# Reading a nanobody interface on a PemK/MazF toxin

The surface this nanobody covers is built mostly from β-strands, with loops and helices at its margins, and it mixes aromatic side chains with acidic and basic ones. It belongs to a PemK/MazF family toxin from a type II toxin-antitoxin system of Bacillaceae.

Target sequence: MSDIYTPQMKDVLWVDIDFYDKKTGEMSNKGARPCVVMKVEDDQVHLRTLTSQIKTYPANKHGVLVEKDDVNKLKKDSAVLCTSDNYFSMSREEIGHLEKSGEISTAQMLDVMRKSVACNRMDIQLRKSVQKSGSLS

Starting nanobody (VHH): EVQLVESGGGLVQPGGSLRLSCAASGFMLFHITRSWVRQAPGKGLEWVATIGLFGSDTDYVDSVKGRFTISRDNAKKSLYLQMNSLRAEDTAVYYCAKFFFASGSTSSRGQGTLVTVSS

Co-folded model of the target and the binder:
């Protein structure tokens, strides 16, 4: 029997993450990172990453604390990063091959949504300021 | 629907210039798409350049420093790569890309635009 994961908001799952290493110029791998499902659309699922580096920037300012527990199944106290750089998507097909490990609380999700809106407002205001002062290269 | 579309590639002689464009279908995709990568024939993907949200924090692979300039236009939701002093080794398919993404993702970059530098 094939079990296809059906993602839901608040789900925690581990996603293998690739990035481009500026030192080598090559694609590299961060390994599996905990992520939370933020939004589910017909063909795309939107996620945010968590970090265990909760005392330093950006988590200490733009993160929502998620203390590890038996529901979220995190290995360490972590924070959901609410900056736009920590939001990504996967197709329904891609995520369907993964496995839910846990979930965050409704209160935590609401806090993530609120802080994400605040981060987005700040980004919009900064862009308006740059546009008024002209183009930068 | 979420799409990245690269354009501006073509055939150019060594020493020539090209300007690549990347249009994002929506604001959120534009916001997270801030890098150029390239793939030469028969080779793996190589990171080329990344720009910060506000255009002042740019990074380039050493082989293109001083020749390539990354920029963005928030009003057009577009990312650009100005390529000057082109060399044969710059021949590649160029993609705009997310800086990090799920391994094996097919949505981390667009379809690409071919740049051929040849006499």
């Amino acid at each position: 029997m094939s079990d296809i994961y059906t993602p839901q908001m608040k789900d925690v799952l581990w996603v293998d993450i690739d990035f481009y290493d500026k030192k080598t110029g090559e694609m590299s791998n961060k390994g599996a990172r905990p992520c939370v499902v933020m939004k589910v659309e017909d063909d795309q699922v939107h996620l945010r990453t968590l970090t265990s580096q909760i005392k330093t920037y950006p988590a200490n300012k733009h993160g929502v604390l998620v203390e590890k527990d038996d529901v979220n199944k995190l290995k360490k106290d972590s924070a959901v990063l609410c900056t736009s750089d920590n939001y990504f998507s996967m197709s329904r097909e891609e995520i369907g091959h993964l496995e839910k490990s846990g979930e965050i609380s409704t209160a935590q999700m609401l806090d993530v949504m609120r802080k994400s809106v605040a981060c987005n407002r700040m980004d919009i205001q900064l862009r308006k300021s740059v546009q008024k002062s002209g183009s930068l290269s | 629907e979420v799409q990245l579309v690269e354009s501006g590639g073509g055939l150019v002689q060594p020493g020539g210039s090209l300007r690549l464009s990347c249009a994002a279908s929506g604001f959120m995709l534009f916001h997270i798409t801030r890098s150029w990568v390239r793939q030469a024939p028969g080779k793996g993907l190589e990171w080329v350049a990344t720009i910060g949200l506000f255009g002042s924090d740019t990074d380039y692979v050493d082989s293109v420093k001083g020749r390539f300039t990354i920029s963005r236009d928030n009003a057009k939701k577009s990312l650009y790569l100005q390529m000057n002093s082109l060399r044969a080794e710059d021949t590649a398919v160029y993609y705009c890309a997310k800086f990090f993404f799920a391994s094996g993702s097919t949505s981390s970059r667009g379809q690409g635009t071919l740049v051929t530098v040849s006499s």

Every complex described here is a computed model, and every binding outcome is a prediction drawn from such models. Residues are numbered sequentially along each chain, not by an antibody scheme. Each variant is made from, and compared with, the best sequence so far, called the working design.

## 1. S103->H

What happens when histidine replaces this CDR3 serine? Predicted binding is about the same, and the working design stands. S103 hydrogen-bonds to target D16, D18 and N29. Histidine gives up N29 and some of the bonding to D16, but keeps the backbone pairing with D16 and both bonds to and rests against D18, which may compensate.

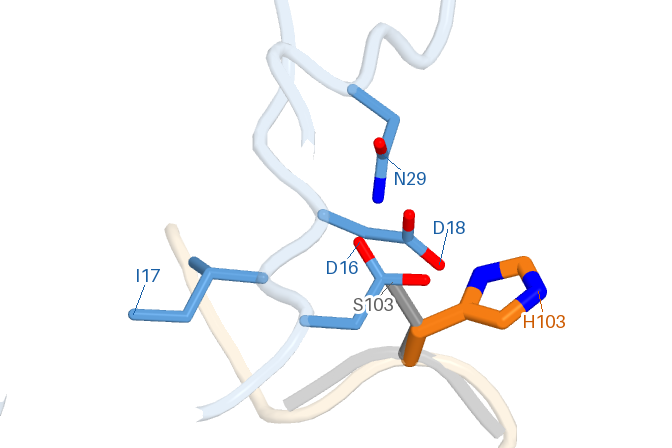
S103->H, with the old side chain in gray, the new one in orange, and target D16, I17, D18 and N29 in blue. Dashes in these pictures mark polar contacts in a single prediction; the description keeps to bonds found in a majority of the models.

## 2. A102->I

How does isoleucine fare one position earlier in CDR3? The mutation is predicted to impair binding. A102 lies against target M90, whereas the variant has no reliably modelled placement. The space that suits a methyl group may be too tight for a branched side chain.

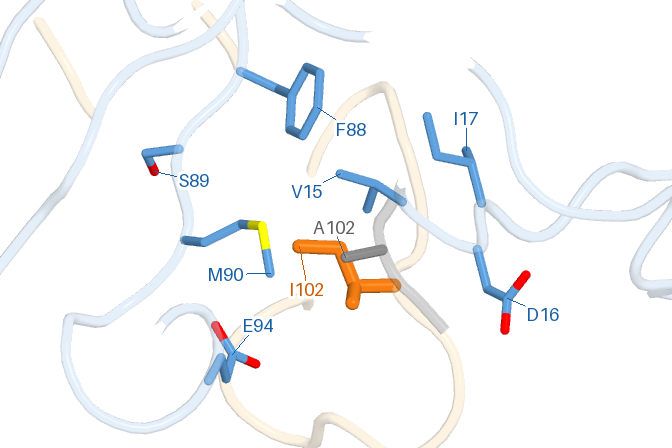
A102->I among target residues including I17, F88 and M90.

## 3. M28->S

What follows from exchanging a CDR1 methionine for serine? The variant is a far better predicted binder and becomes the working design. M28 leans on target Y87, while S28 hydrogen-bonds to target E41 and H46 and sits against Q44. A small hydroxyl that can both donate and accept hydrogen bonds seems well matched to this polar patch.

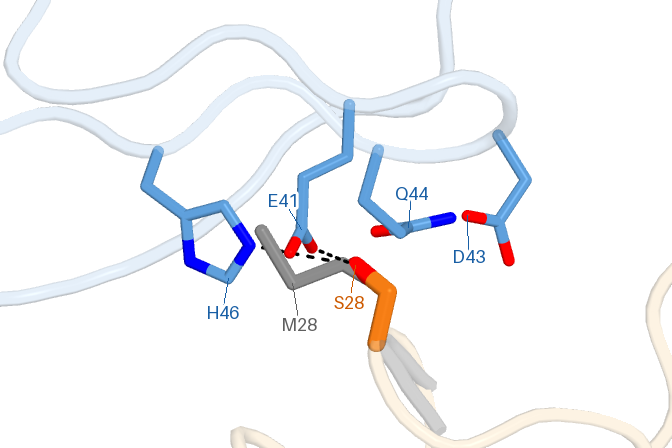
M28->S near target E41, Q44 and H46, with the old binder laid onto the new pose.

## 4. S56->D/S103->D

What if serines in CDR2 and CDR3 both become aspartate? The predicted effect is strongly negative, and no dependable complex emerges. S56 has no consistent target partner, but S103 bonds to target D16 and D18, where another carboxylate would plausibly be repelled. The pairing prevents us from blaming either mutation alone.

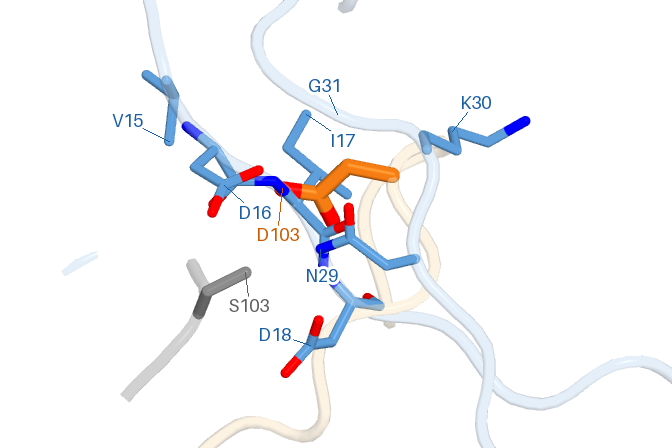
S103->D near target D16, D18 and N29, with the variant laid onto the earlier design's pose.

## 5. F99->W

How does tryptophan compare with phenylalanine at this CDR3 position? It is far inferior by the score. F99 pairs its backbone with target Y20 and nestles against Y20, K22 and D85. With tryptophan the binding mode is uncertain, perhaps because the double ring crowds those neighbours and disturbs the pairing.

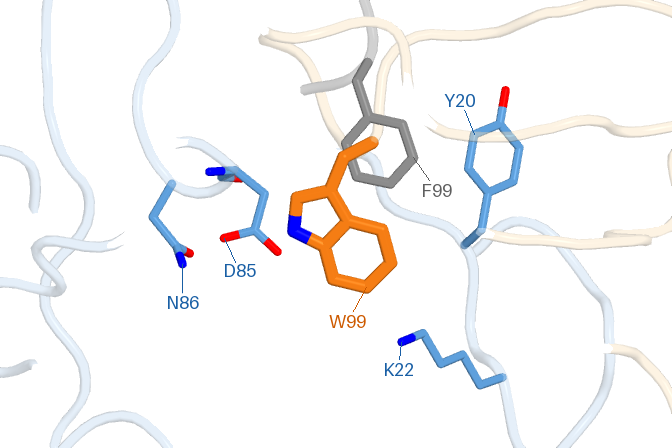
F99->W beside target Y20, K22, D85 and N86.

## 6. G104->K

Does it matter if a CDR3 glycine becomes lysine? It does: the variant is a poorer predicted binder. Both residues only graze target D18, and lysine gains no salt bridge, so the contacts do not explain the result. Losing glycine's backbone flexibility is one possible cost.

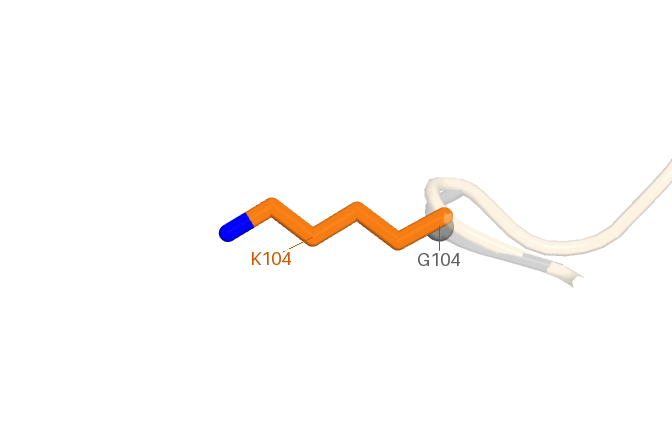
G104->K, with no target residue near enough to be drawn.

## 7. F54->D/F99->L

What comes of replacing phenylalanines in CDR2 and CDR3 with aspartate and leucine? Together they are predicted to improve binding, and both enter the working design. D54 retains the contact with target N120 and adds I124. L99 keeps the backbone bond to target Y20 and the contact with K22, but no longer presses against Y20 or D85.

Elsewhere, binder T50 takes over from D59 in packing against target K22, and binder F100 loses touch with target T49. Neither mutation is tested alone, so the gain belongs to the pair.

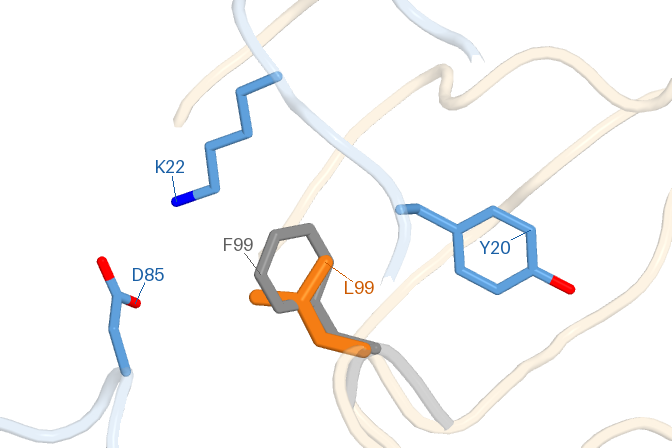
F99->L beside target Y20, K22 and D85.

## 8. F101->G/S103->G

Suppose two CDR3 residues become glycine: what then? The variant is a much poorer predicted binder, with no trustworthy placement. F101 lies against target D18, Y20 and M27, and S103 bonds to D16, D18 and N29. Both also pair with the target's backbone. Glycine could keep that pairing in principle, but removing the side chains probably costs both contact and loop rigidity.

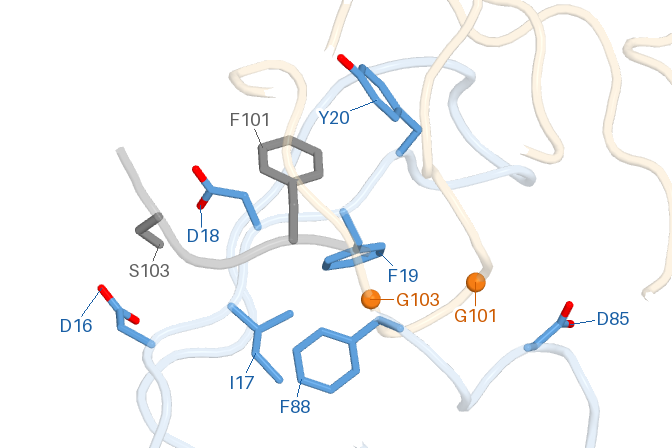
F101->G/S103->G near target D16, D18 and Y20, with the variant laid onto the earlier design's pose.

## 9. R34->Q

What does glutamine do in place of this CDR1 arginine? It is predicted to impair binding severely. In the working design, R34 rests on target S84 and hydrogen-bonds to its backbone, while the variant cannot be placed with confidence. Glutamine may lack the reach, or the positive charge near target D85, which is R34's salt-bridge partner in the starting design.

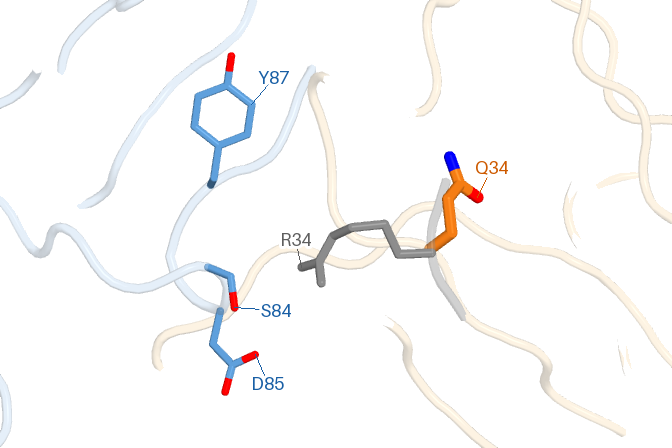
R34->Q near target S84, D85 and Y87, with the variant laid onto the earlier design's pose.

## 10. I32->F

And if a CDR1 isoleucine becomes phenylalanine? The variant is superior by the score and is the new working design. F32 keeps the contacts with target H46, Y87 and S89 and adds F88, suggesting that a flat ring fills this aromatic patch more fully.

Binder F100 also regains target T49, and the backbone of binder T106 bonds to target E94. In exchange, target S84 loses its hydrogen bond from binder R34 and its contact with L53, and binder W47 no longer rests on target Y20. That R34 bond therefore seems dispensable here.

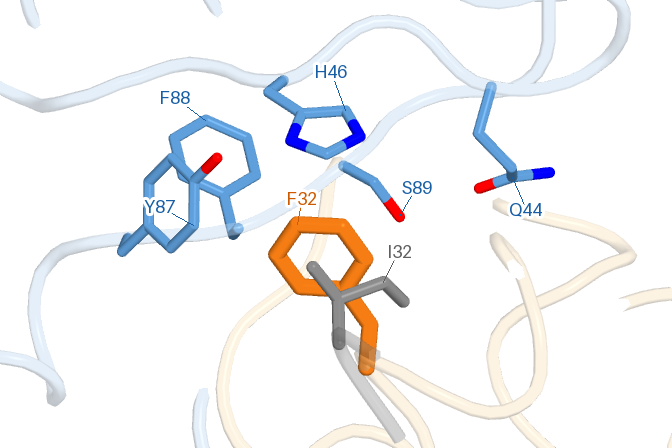
I32->F among target H46, Y87, F88 and S89.

## 11. K98->E

What is the effect of reversing a charge at the base of CDR3? The predicted effect is sharply negative. K98 hydrogen-bonds to target Q44 and S89, and the glutamate variant has no well-defined binding mode. Glutamate is shorter and normally cannot donate side-chain hydrogen bonds, so it probably cannot hold the same partners.

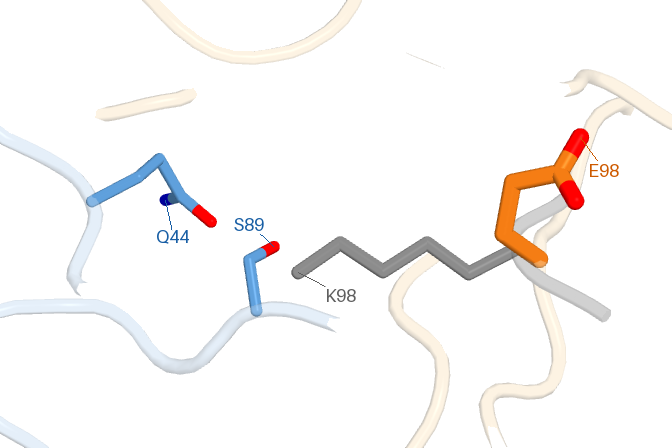
K98->E near target Q44 and S89, with the variant laid onto the earlier design's pose.

## 12. S105->Y

Serine and tyrosine both carry a hydroxyl, so how do they compare in CDR3? Tyrosine is far inferior by the score. S105 hydrogen-bonds to target E94, while the variant yields no reliable complex. Tyrosine holds its hydroxyl beyond a bulky ring, which may overshoot the partner or crowd the loop.

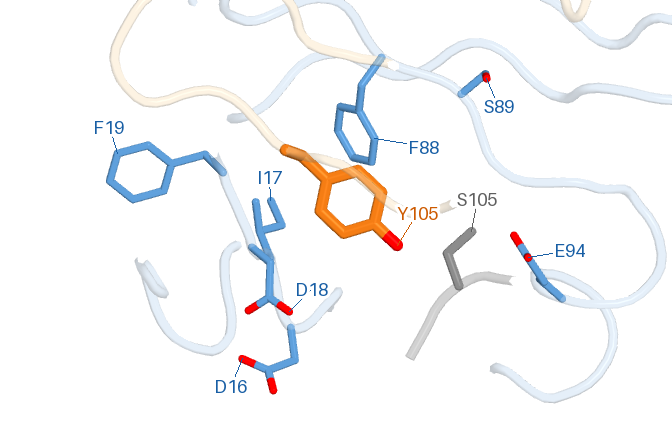
S105->Y near target D16, F88 and E94, with the variant laid onto the earlier design's pose.

## 13. S103->I

Where does isoleucine rank at binder position 103? It makes a far poorer predicted binder, whose placement is unresolved. Its side chain cannot join the hydrogen bonding that serine shares with target D16, D18 and N29. Since the larger histidine is tolerated in the starting design, lost polarity or branching near the backbone is a likelier cause than size alone.

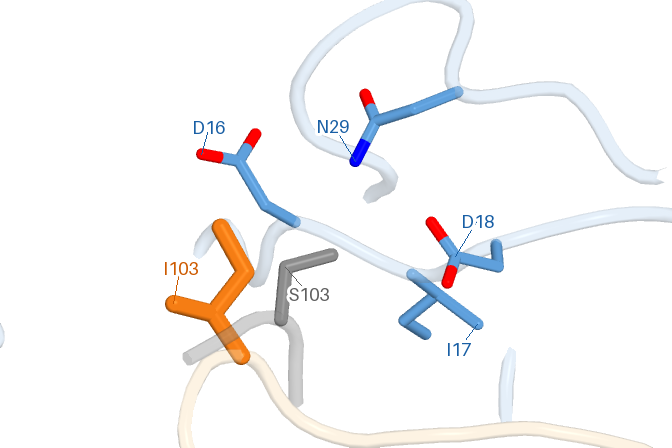
S103->I beside target D16, I17, D18 and N29.

## 14. K98->L/S103->H

What happens when histidine at 103 comes with leucine at 98? The combination is predicted to impair binding greatly. L98 loses lysine's bonds to target Q44 and S89 and merely brushes Y20 and F88, while H103 makes the same contacts as in variant 1. Binder D57 also loses its salt bridge and packing with target R127, and binder F100 leaves target T49, although binder W47 regains target Y20.

Suspicion falls on K98->L, because S103->H alone changes little. That comparison comes from an earlier working design, however, so it is not decisive.

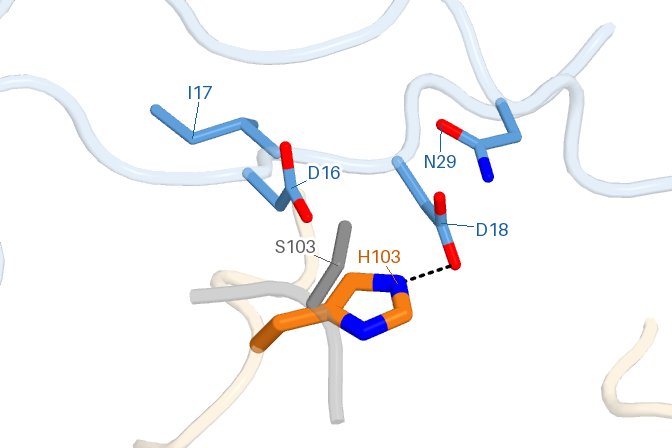
S103->H beside target D16, I17, D18 and N29.

## 15. D57->S/S105->T

How does a serine in CDR2 combine with a threonine in CDR3? The pair is far inferior by the score, and its position on the target is uncertain. Serine cannot form D57's salt bridge with target R127. Threonine keeps a hydroxyl for target E94, but its extra methyl group might hinder the bond S105 makes there. Either mutation, or both, could be responsible.

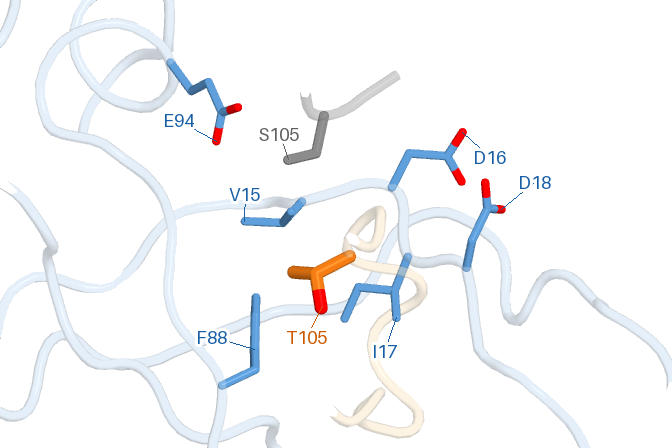
S105->T near target D16, F88 and E94, with the variant laid onto the earlier design's pose.

## 16. F101->M

What if methionine takes this phenylalanine's place in CDR3? The predicted effect is large and negative, and no convincing complex is modelled. F101 spreads across target D18, Y20 and M27. Methionine is also hydrophobic, but its flexible chain probably cannot reproduce the broad, rigid face of a ring.

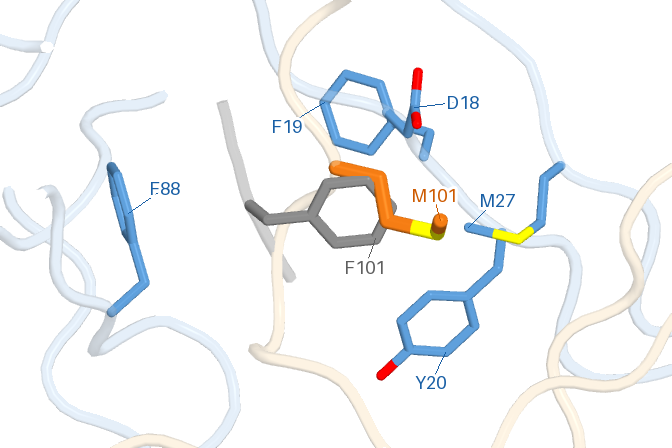
F101->M among target residues including D18, Y20 and M27.

## 17. F101->Y

And tyrosine at the same position? This variant is a much poorer predicted binder. Y101 preserves the backbone bond to target D18 and the packing with D18 and Y20, but loses M27, while binder W47 regains target Y20. The added hydroxyl may be poorly accommodated, though such modest contact changes do not fully explain so large a drop.

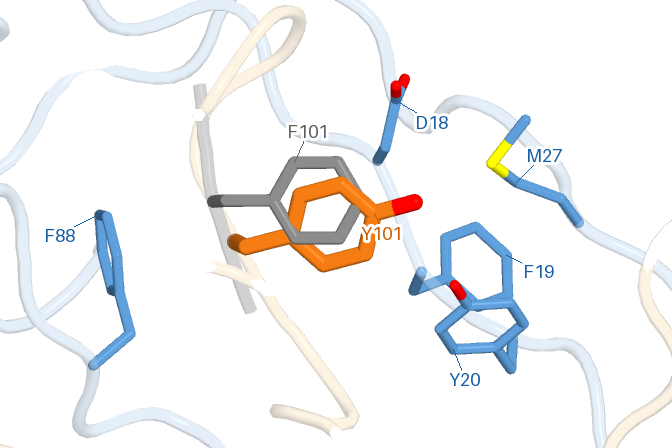
F101->Y with target D18, F19, Y20, M27 and F88.

## The best design and what the target asks for

Variant 10, carrying M28->S/I32->F/F54->D/F99->L, is the best of the series. It is a far better predicted binder than the start, and its interface is modelled with confidence.

Final sequence: EVQLVESGGGLVQPGGSLRLSCAASGFSLFHFTRSWVRQAPGKGLEWVATIGLDGSDTDYVDSVKGRFTISRDNAKKSLYLQMNSLRAEDTAVYYCAKLFFASGSTSSRGQGTLVTVSS

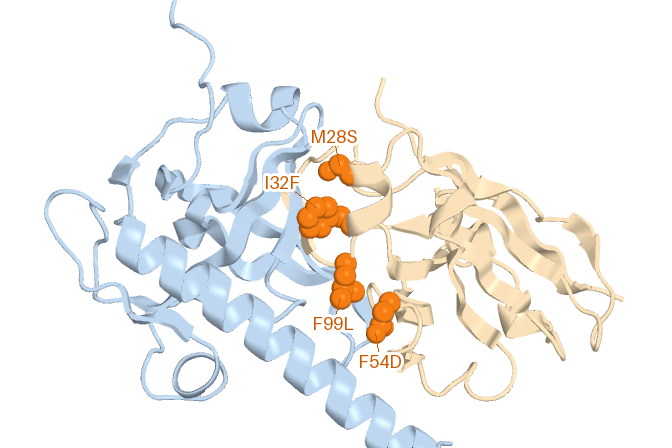
The whole final complex, with the target in pale blue, the binder in pale orange and the side chains that differ from the start as orange spheres.

The predictions favor a CDR3 that runs along the target's strand, with the backbones of binder residues 99, 101 and 103 paired to target Y20, D18 and D16. Along that loop, they favor lysine at 98 for target Q44 and S89, phenylalanine at 101, a small residue at 102 against target M90, and serines at 103 and 105 facing acidic partners. Leucine or phenylalanine fits at 99, and histidine can be tolerated at 103. Binder F100 adds packing against target I17, K30, T49 and F88.

In CDR1, they favor a small polar residue at 28 for target E41 and H46, an aromatic ring at 32, and arginine over glutamine at 34. The best model also has salt bridges from binder D57 and D59 to target R127 and K22, with framework V37, L45 and W47 covering target Y20, K22 and G25, although no variant isolates these contributions.

The predictions argue against extra bulk at binder positions 99, 102 and 105, lysine at 104, isoleucine at 103, glutamate at 98, and even close substitutes for the phenylalanine at 101.